# Two helices on an aromatic strand: a minibinder against a bacterial DUF2058 domain-containing protein

The surface covered by this binder is built mostly from strand residues. One stretch runs proline, tyrosine, tyrosine, phenylalanine, lysine; a second, a little further along the chain, offers an isoleucine between lysines. A histidine from a loop near the end of the chain also takes part. The patch is therefore greasy and aromatic, with positive charge around it and exposed backbone that can accept or donate hydrogen bonds. It belongs to a DUF2058 domain-containing protein from bacteria, and the sequence used may be one domain of it.

Target sequence: MGLSLQDQLLKAGVADKKQANKANKEKRAQRKENKGKNNTPEINKTRQEQLAQAKRSAELNRQFNREKEKQEKLAQVKQLIEENHLDLRKYENPYYFKVGNKIKKLYVNDEITKKLGQGELAIVTLNSVYEIVPANVARKIADRDPDALVVLHKPEEES

The binder is a 65-residue helical minibinder.

Starting design: SFNLKKEEKLILELIEKYIERGEDEIVQAVFAELERRGIKIKDEEINIVAFFIEENIEEIRRERQ

Computed backbone of the complex, before any changes:
Amino acid sequence: MGLSLQDQLLKAGVADKKQANKANKEKRAQRKENKGKNNTPEINKTRQEQLAQAKRSAELNRQFNREKEKQEKLAQVKQLIEENHLDLRKYENPYYFKVGNKIKKLYVNDEITKKLGQGELAIVTLNSVYEIVPANVARKIADRDPDALVVLHKPEEES
Amino acid sequence: SFNLKKEEKLILELIEKYIERGEDEIVQAVFAELERRGIKIKDEEINIVAFFIEENIEEIRRERQ
């Protein structure tokens, strides 16, 4: 936001009035010239092609930015899972849950089963790997990638 | 809405139909058939229904020994 003294003088309009008037005259002349030629189908086609290309380029840039944001969010999900997942290697009690049309299971203990049912723990996924994390972490994961949240039960049971 | 008591007989019949498969395959097949029939099971009910299926697989196999 630092304007030089030279920029401030130009902003005061001492030199810009002449240049602004010239630009307005050129703009009017270009519209008048284009109006006289816009009645032919060939000139209208070229202008339409230029507008279509600009629209396509803008759409491609938006698609690129959306993909970049998606990958950044997936990396954050991965980190949240790695930092917060429970170690289930020693447990033998099955816990069943649905993913799409398939029933999956993890092996847990009674405490984890109870906490999953109470909504204190949740099941999340990344790349078809299922992990158990605290519910507050699962909500952060879901904010970034809703498809990563697999199981989060509500504490108030309506059944 | 799903009600385990209401669907209990159907689930037992399906378990018997598929009893020669492995346990995981039976669980999958029962849930798939319930969905095909339009019986929707809430996410919080999946574990209860799956345990019901497993317990009855064990009971049916024990009775057939």

Two binder helices made the contacts. On helix 2, D24 formed a salt bridge with target K105, E35 formed another with K98, and V27, Q28 and F31 packed on I103, with Q28 also hydrogen-bonding to the I103 backbone. On helix 3, I46, N47, A50, F51 and E54 lay along the target's P94–K98 stretch. Structures and outcomes alike are computed here; nothing was measured, and whether any of these designs binds is unknown.

## Helix 3 along the P94–K98 strand

The first design joined two substitutions on helix 3, D43N + I46V. D43 had come only marginally near target H153, while I46 packed on Y96, F97, K98 and I103. The pair brought a predicted gain and became the incumbent. N43 made only slight contact with K98 and H153, and V46 kept F97 and K98 in its reach. Valine is smaller than isoleucine but still greasy, which may suit this spot; the two changes were not separated, so neither can claim the gain.

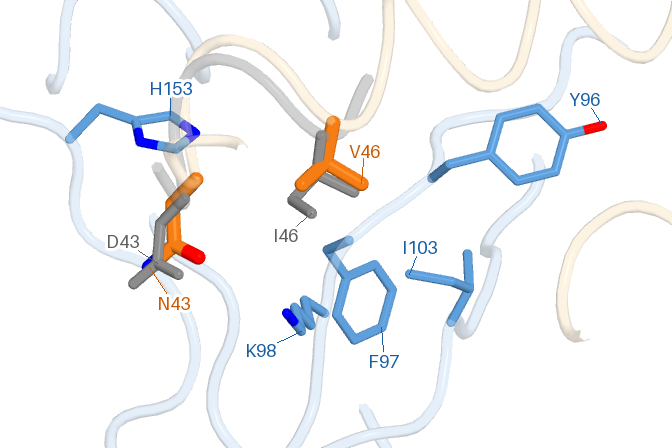
I46V and D43N on the binder, with the old side chains in gray, the new ones in orange and target residues Y96, F97, K98, I103 and H153 in blue. Each close-up shows one of several predicted models, with close polar atoms joined by dashes; the text counts only contacts that most of the models share.

The next design, F31L + N47D, touched both helices. F31 packed on target I103; N47 packed on Y95 and used its side chain to hydrogen-bond to the Y96 backbone. The modelled interaction became far weaker, and the incumbent stayed. The prediction settled on no reliable placement, so no new contacts can be read. Aspartate puts a negative charge where a neutral amide had been, a possible cause, though the loss of the phenylalanine ring may have mattered as much.

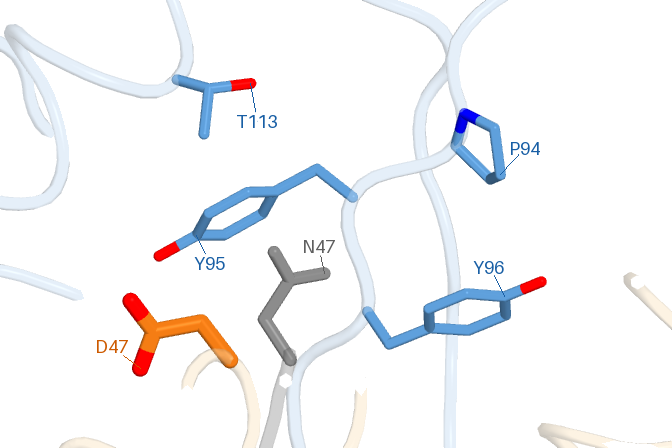
N47D on the binder, beside target residues P94, Y95, Y96 and T113.

A50L followed as a single substitution. A50 sat in the middle of helix 3, its small side chain packed against the ring of target Y96. This design underperformed the incumbent in silico by a wide margin, and was dropped. Here too the binder's position could not be modelled with confidence. Leucine is much bulkier than alanine, so a likely reading is that there was too little room for it beside Y96.

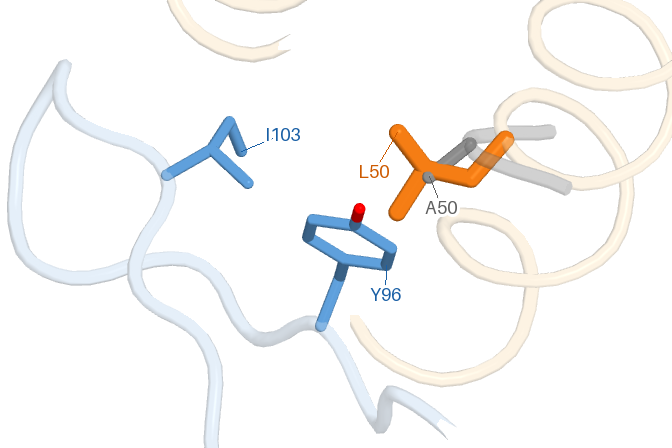
A50L on the binder, beside target residues Y96 and I103.

## Helix 2 at I103, and the far end of helix 3

V27T + F31Y changed two helix 2 residues that both packed on target I103. Each substitution added a hydroxyl group to a contact that had been purely greasy. The design was expected to reduce affinity severely, and the incumbent held. No trustworthy arrangement emerged from which to read contacts. The added polarity beside an isoleucine is a plausible cause, but the pair does not show which residue was responsible.

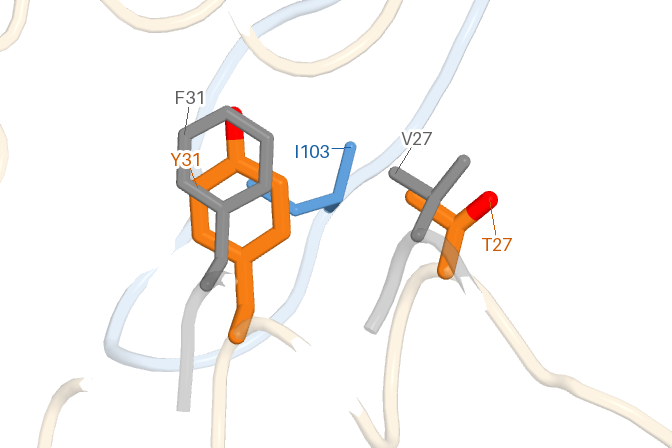
V27T and F31Y on the binder, beside target residue I103.

E54N moved to the later part of helix 3, where E54 hydrogen-bonded to target Y96 and also packed against it. The substitution outperformed the incumbent in silico and replaced it. N54 kept the hydrogen bond to Y96, while the packing was no longer seen. Asparagine is shorter and uncharged, so the result suggests that the polar contact did not need glutamate's negative charge.

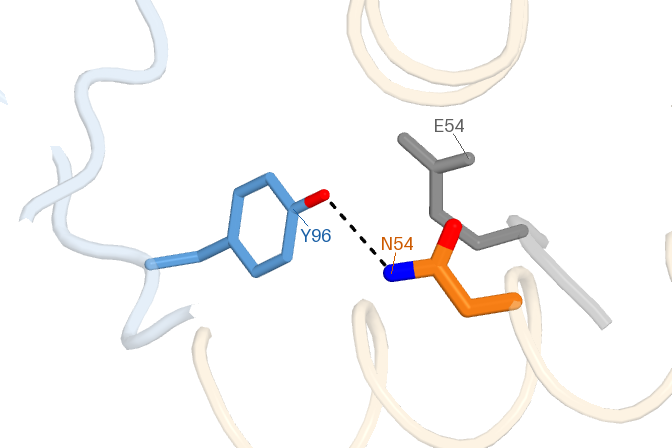
E54N on the binder, beside target residue Y96.

## The H153 loop, Q28 and V46

E44Y tested the start of helix 3, where E44 packed on target H153, away from the aromatic strand. The prediction barely moved, and the incumbent was kept. Y44 still packed on H153 and now reached E157 as well. Tyrosine's larger surface probably explains the extra neighbor, but the added contact brought no predicted benefit.

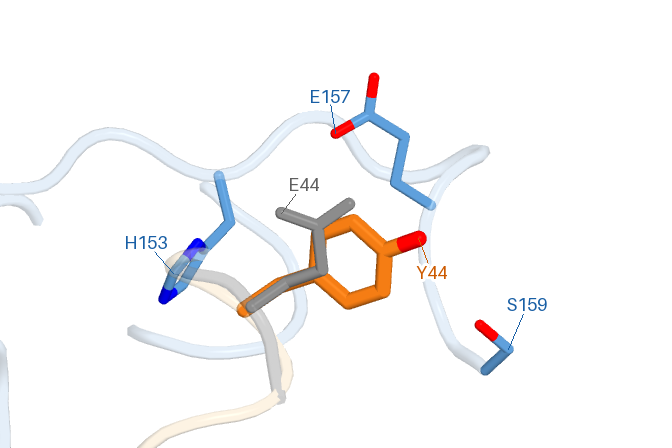
E44Y on the binder, beside target residues H153, E157 and S159.

Q28V + A50W again paired the two helices. In the incumbent, the Q28 side chain hydrogen-bonded to the backbone of target N101 and I103, and A50 packed on Y96. A large predicted loss followed, and the design was not carried forward. With no dependable pose, the new contacts remain unknown. Valine's side chain cannot form hydrogen bonds and tryptophan is far larger than alanine, so either change could have contributed.

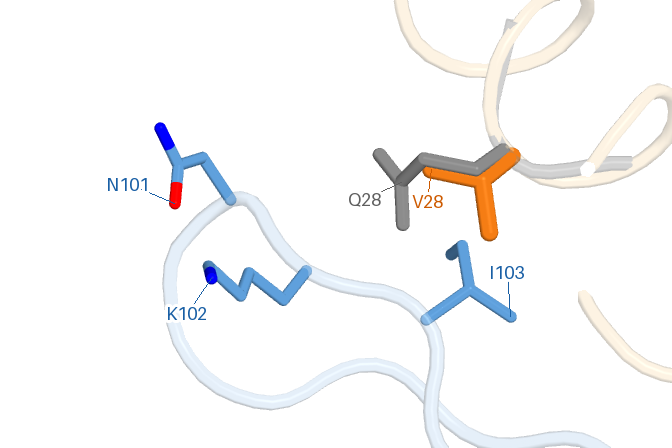
Q28V on the binder, laid onto the earlier design's pose, beside target residues N101, K102 and I103.

F31Y + V46A combined a ring change on helix 2 with a smaller side chain on helix 3. F31 packed on target I103, and V46 on Y96 and F97. The modelled interaction was much weaker than the incumbent's, which remained in place. Y31 still packed on I103, but A46 only grazed Y96 and K98. The salt bridge from E35 to K98 disappeared, even as the binder's I41 backbone hydrogen-bonded to K98 and the N43 side chain bonded to the K98 backbone. Alanine offers less greasy surface than valine, which may be part of the explanation; the pair leaves the shares unsettled.

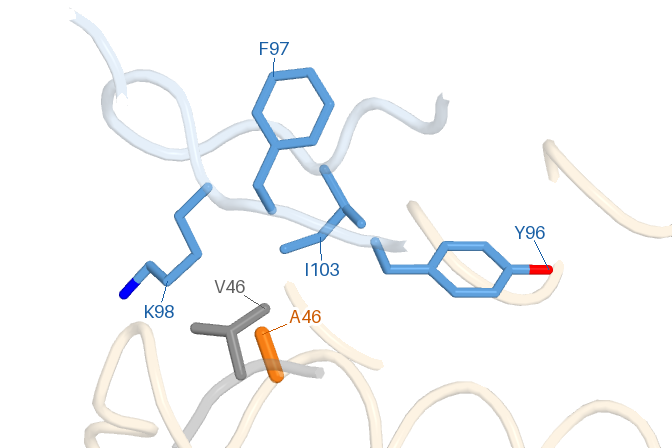
V46A on the binder, beside target residues Y96, F97, K98 and I103.

## The K105 salt bridge and the Y95–Y96 backbone

D24Q + N47Q altered two polar anchors. D24 formed the salt bridge with target K105; N47 packed on Y95 and hydrogen-bonded to the Y96 backbone. The design was expected to reduce affinity, and the incumbent stood. Q24 now hydrogen-bonded to the I103 backbone instead, while Q47 still packed on Y95 and bonded to the backbone of both P94 and Y96. Glutamine has no charge with which to hold K105, so the lost salt bridge is a reasonable suspect, although N47Q was never tested apart from it.

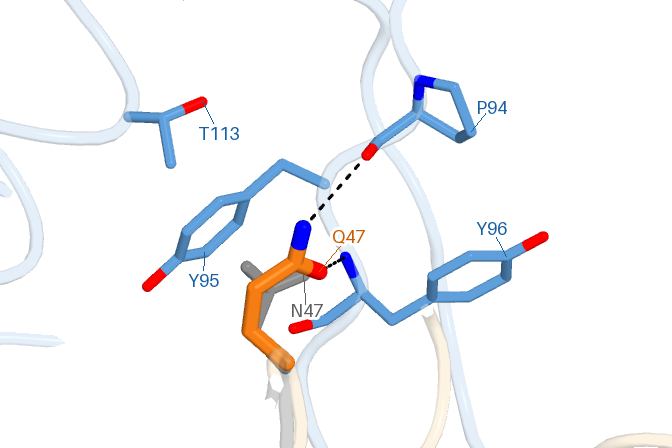
N47Q on the binder, beside target residues P94, Y95, Y96 and T113.

E25D + E44Y returned to the H153 contact and added a change on helix 2. E25 had no steady contact with the target; E44 packed on H153. The outcome was a predicted loss, so the incumbent was retained. D25 still touched nothing consistently and Y44 still packed on H153, but D24 lost its salt bridge with K105. E44Y alone had left the prediction nearly level against this same incumbent, so the drop points to E25D or to the combination. The contacts do not show how E25D would disturb its neighbor.

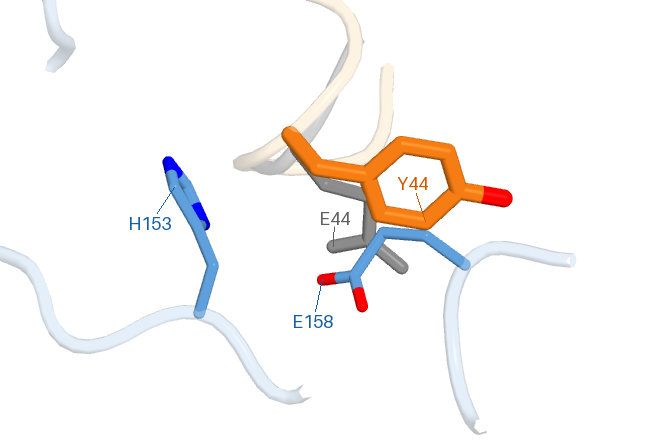
E44Y on the binder, beside target residues H153 and E158.

## The I103 contact and the neighbors of Y96

F31W examined the ring on helix 2 by itself, exchanging the phenylalanine that packed on target I103 for a larger aromatic. It underperformed the incumbent in silico and was set aside. W31 continued to pack on I103 and V46 gained packing on K98, but E44 lost its contact with H153. Keeping the I103 contact was evidently not enough; tryptophan's extra bulk may have been poorly accommodated.

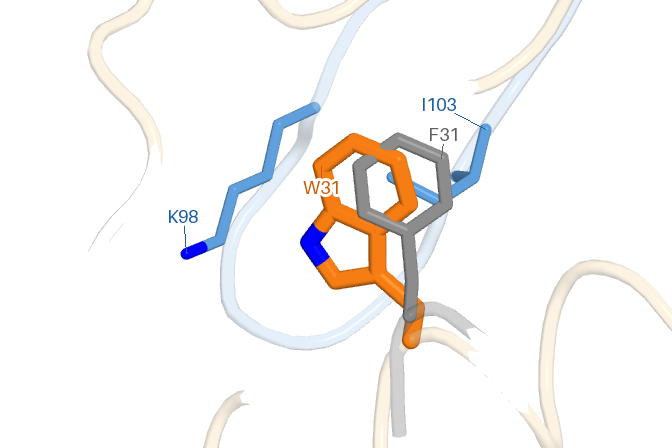
F31W on the binder, beside target residues K98 and I103.

I41V + A50G joined a loop residue without steady target contact to A50, the small residue packed on target Y96. The predicted loss was large, and the incumbent survived. The placement was too uncertain to describe new contacts. Glycine removes the only side-chain carbon that A50 had to offer Y96, which may have contributed, though I41V cannot be excluded.

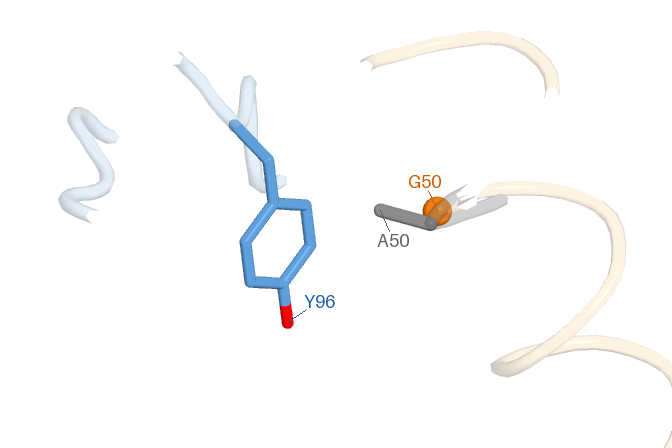
A50G on the binder, laid onto the earlier design's pose, beside target residue Y96.

F51L concerned the next position on helix 3. In the starting design F51 had packed on target P94, but in the incumbent it held no steady target contact. The substitution was expected to enhance affinity, and the design became the new incumbent. L51 packed on Y96. Leucine is smaller than phenylalanine yet still greasy, so it may simply have fitted better against the tyrosine.

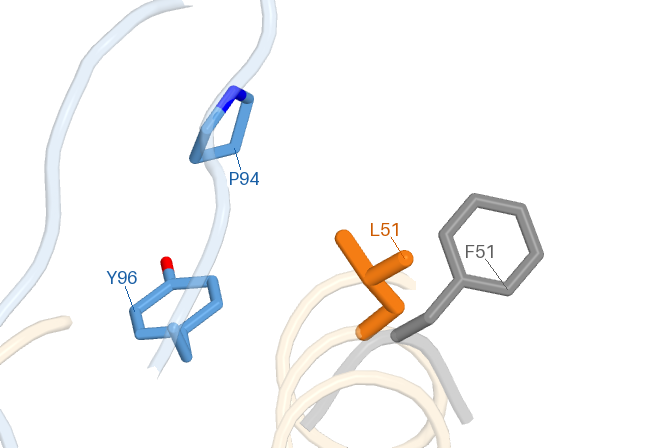
F51L on the binder, beside target residues P94 and Y96.

F31A + N47V stripped down both helices at once: F31 packed on target I103, and N47 packed on Y95 while hydrogen-bonding to the Y96 backbone. A steep predicted loss resulted, leaving the incumbent unchanged. The model gave no clear pose to interpret. Alanine has much less greasy surface than phenylalanine, and valine's side chain cannot replace asparagine's hydrogen bond; the two effects cannot be told apart.

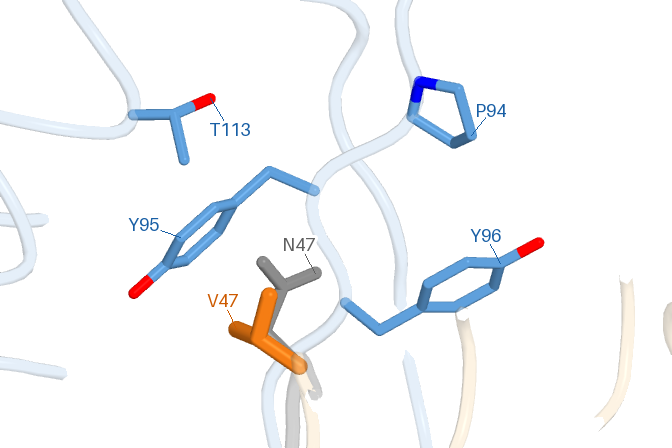
N47V on the binder, beside target residues P94, Y95, Y96 and T113.

## From the H153 edge back to the strand

N43W put a large aromatic at a helix 3 position that had made only slight contact with target K98 and H153. The prediction was essentially level with the incumbent, which was kept. W43 packed on V151, L152 and H153, and V46 gained packing on K98. Tryptophan's size likely accounts for the wider contact, yet more touching surface here did not translate into a stronger modelled interaction.

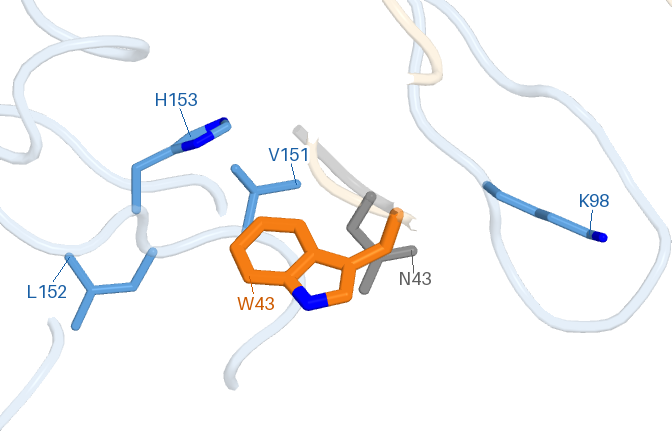
N43W on the binder, beside target residues K98, V151, L152 and H153.

L51P replaced the leucine that packed on target Y96. The modelled interaction collapsed relative to the incumbent, and the substitution was rejected. P51 made only glancing contact with Y96, while the N43 side chain picked up a hydrogen bond to the K98 backbone. Proline tends to disrupt helices, and this position lies within helix 3, so a disturbed helix is a likely cause.

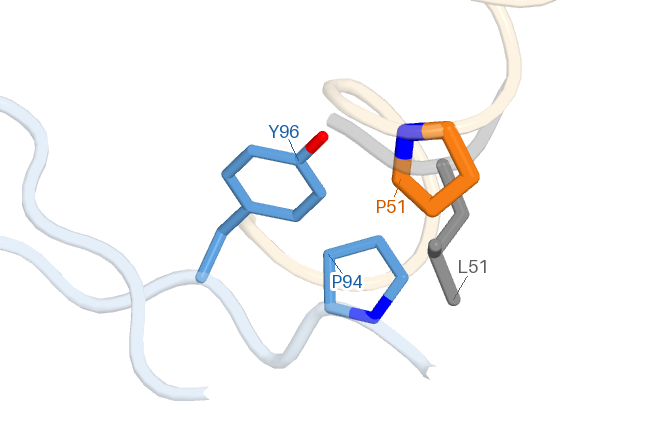
L51P on the binder, beside target residues P94 and Y96.

E44Q kept nearly the same size as the glutamate packed on target H153 but removed its charge. There was no appreciable predicted change, and the incumbent remained. Q44 had only a faint contact with H153. The negative charge at this position seems to matter little in the model.

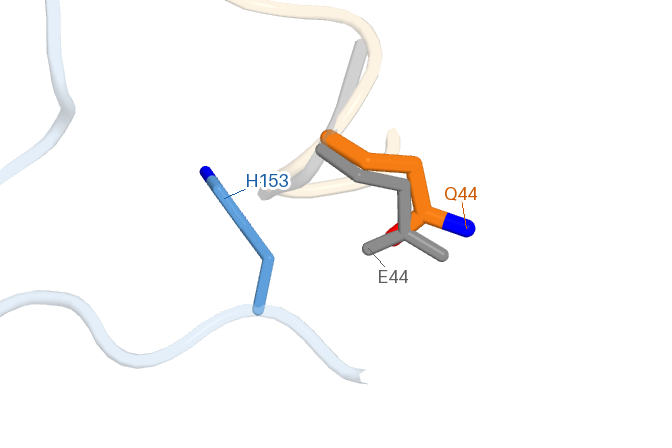
E44Q on the binder, beside target residue H153.

V46M exchanged the valine that packed on target Y96 and F97 for a longer, more flexible side chain. The design was predicted to be far weaker than the incumbent and went no further. M46 packed on K98 and I103 instead. Elsewhere, Q28 lost its packing on K102 and L51 lost Y96. Methionine is still greasy, so its greater length is the more likely problem.

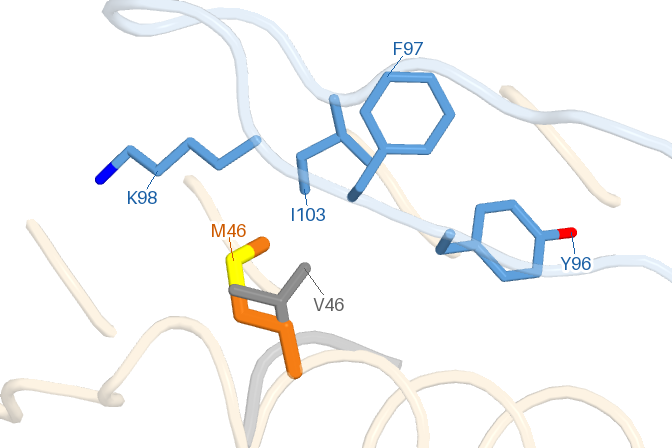
V46M on the binder, beside target residues Y96, F97, K98 and I103.

F31E + N47R placed charges at two central contacts: F31 packed on target I103, and N47 packed on Y95 and hydrogen-bonded to the Y96 backbone. A severe predicted loss left the incumbent in place. No firm pose was available for reading contacts. A charged glutamate is a poor partner for isoleucine, and arginine is both larger than asparagine and positively charged near a lysine-rich surface; either could have done the harm.

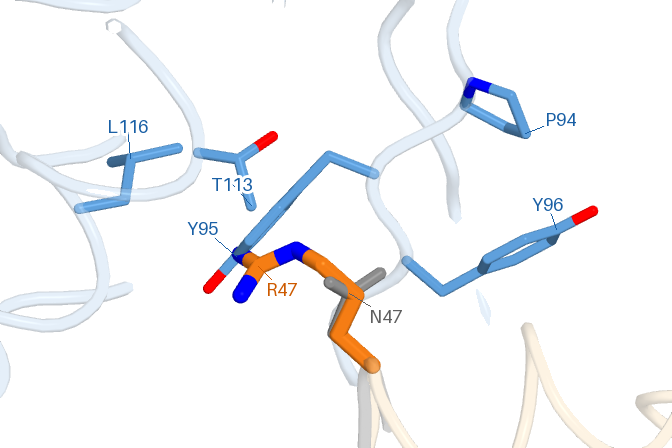
N47R on the binder, laid onto the earlier design's pose, beside target residues P94, Y95, Y96, T113 and L116.

## The complete interface

The overall best was the design that introduced F51L, which carried D43N, I46V, E54N and F51L together. It was predicted to interact far more strongly than the starting design, with a confidently modelled interface.

Final design: SFNLKKEEKLILELIEKYIERGEDEIVQAVFAELERRGIKIKNEEVNIVALFINENIEEIRRERQ

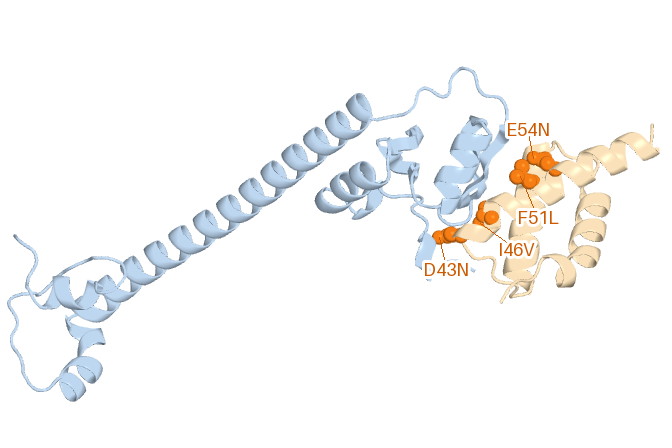
The whole final complex, with the target in pale blue, the binder in pale orange and the side chains that differ from the start as orange spheres.

## What this target wants from a binder

The predictions favor a greasy helix 3 face of carefully limited size against Y96 and F97. Position 46 did best as valine: methionine alone was far worse, and alanine fared badly in a pair. Position 50 favored alanine, since leucine alone caused a large loss; tryptophan and glycine also failed, but only alongside other changes. Position 51 favored leucine over phenylalanine, and proline should be avoided there. At position 54, asparagine was preferred to glutamate while keeping the hydrogen bond to Y96.

Asparagine at 47 suits the Y95–Y96 stretch, packing on one residue and bonding to the backbone of the other. Aspartate, glutamine, valine and arginine all appeared in losing designs, but always with a second substitution, so the case for asparagine is suggestive rather than isolated.

On helix 2, phenylalanine at 31 is the favored partner for I103. Tryptophan alone was worse, while leucine, tyrosine, alanine and glutamate were tried only in losing pairs. Keeping V27 greasy, Q28 able to hydrogen-bond to the target backbone and D24 negative toward K105 is sensible, with the same caution about paired changes. E35, opposite K98, was never varied.

The H153 edge was more forgiving. Tyrosine or glutamine at 44, and tryptophan at 43, left the prediction about level. For this target, the predictions favor close fit along the strands over extra contact at that edge.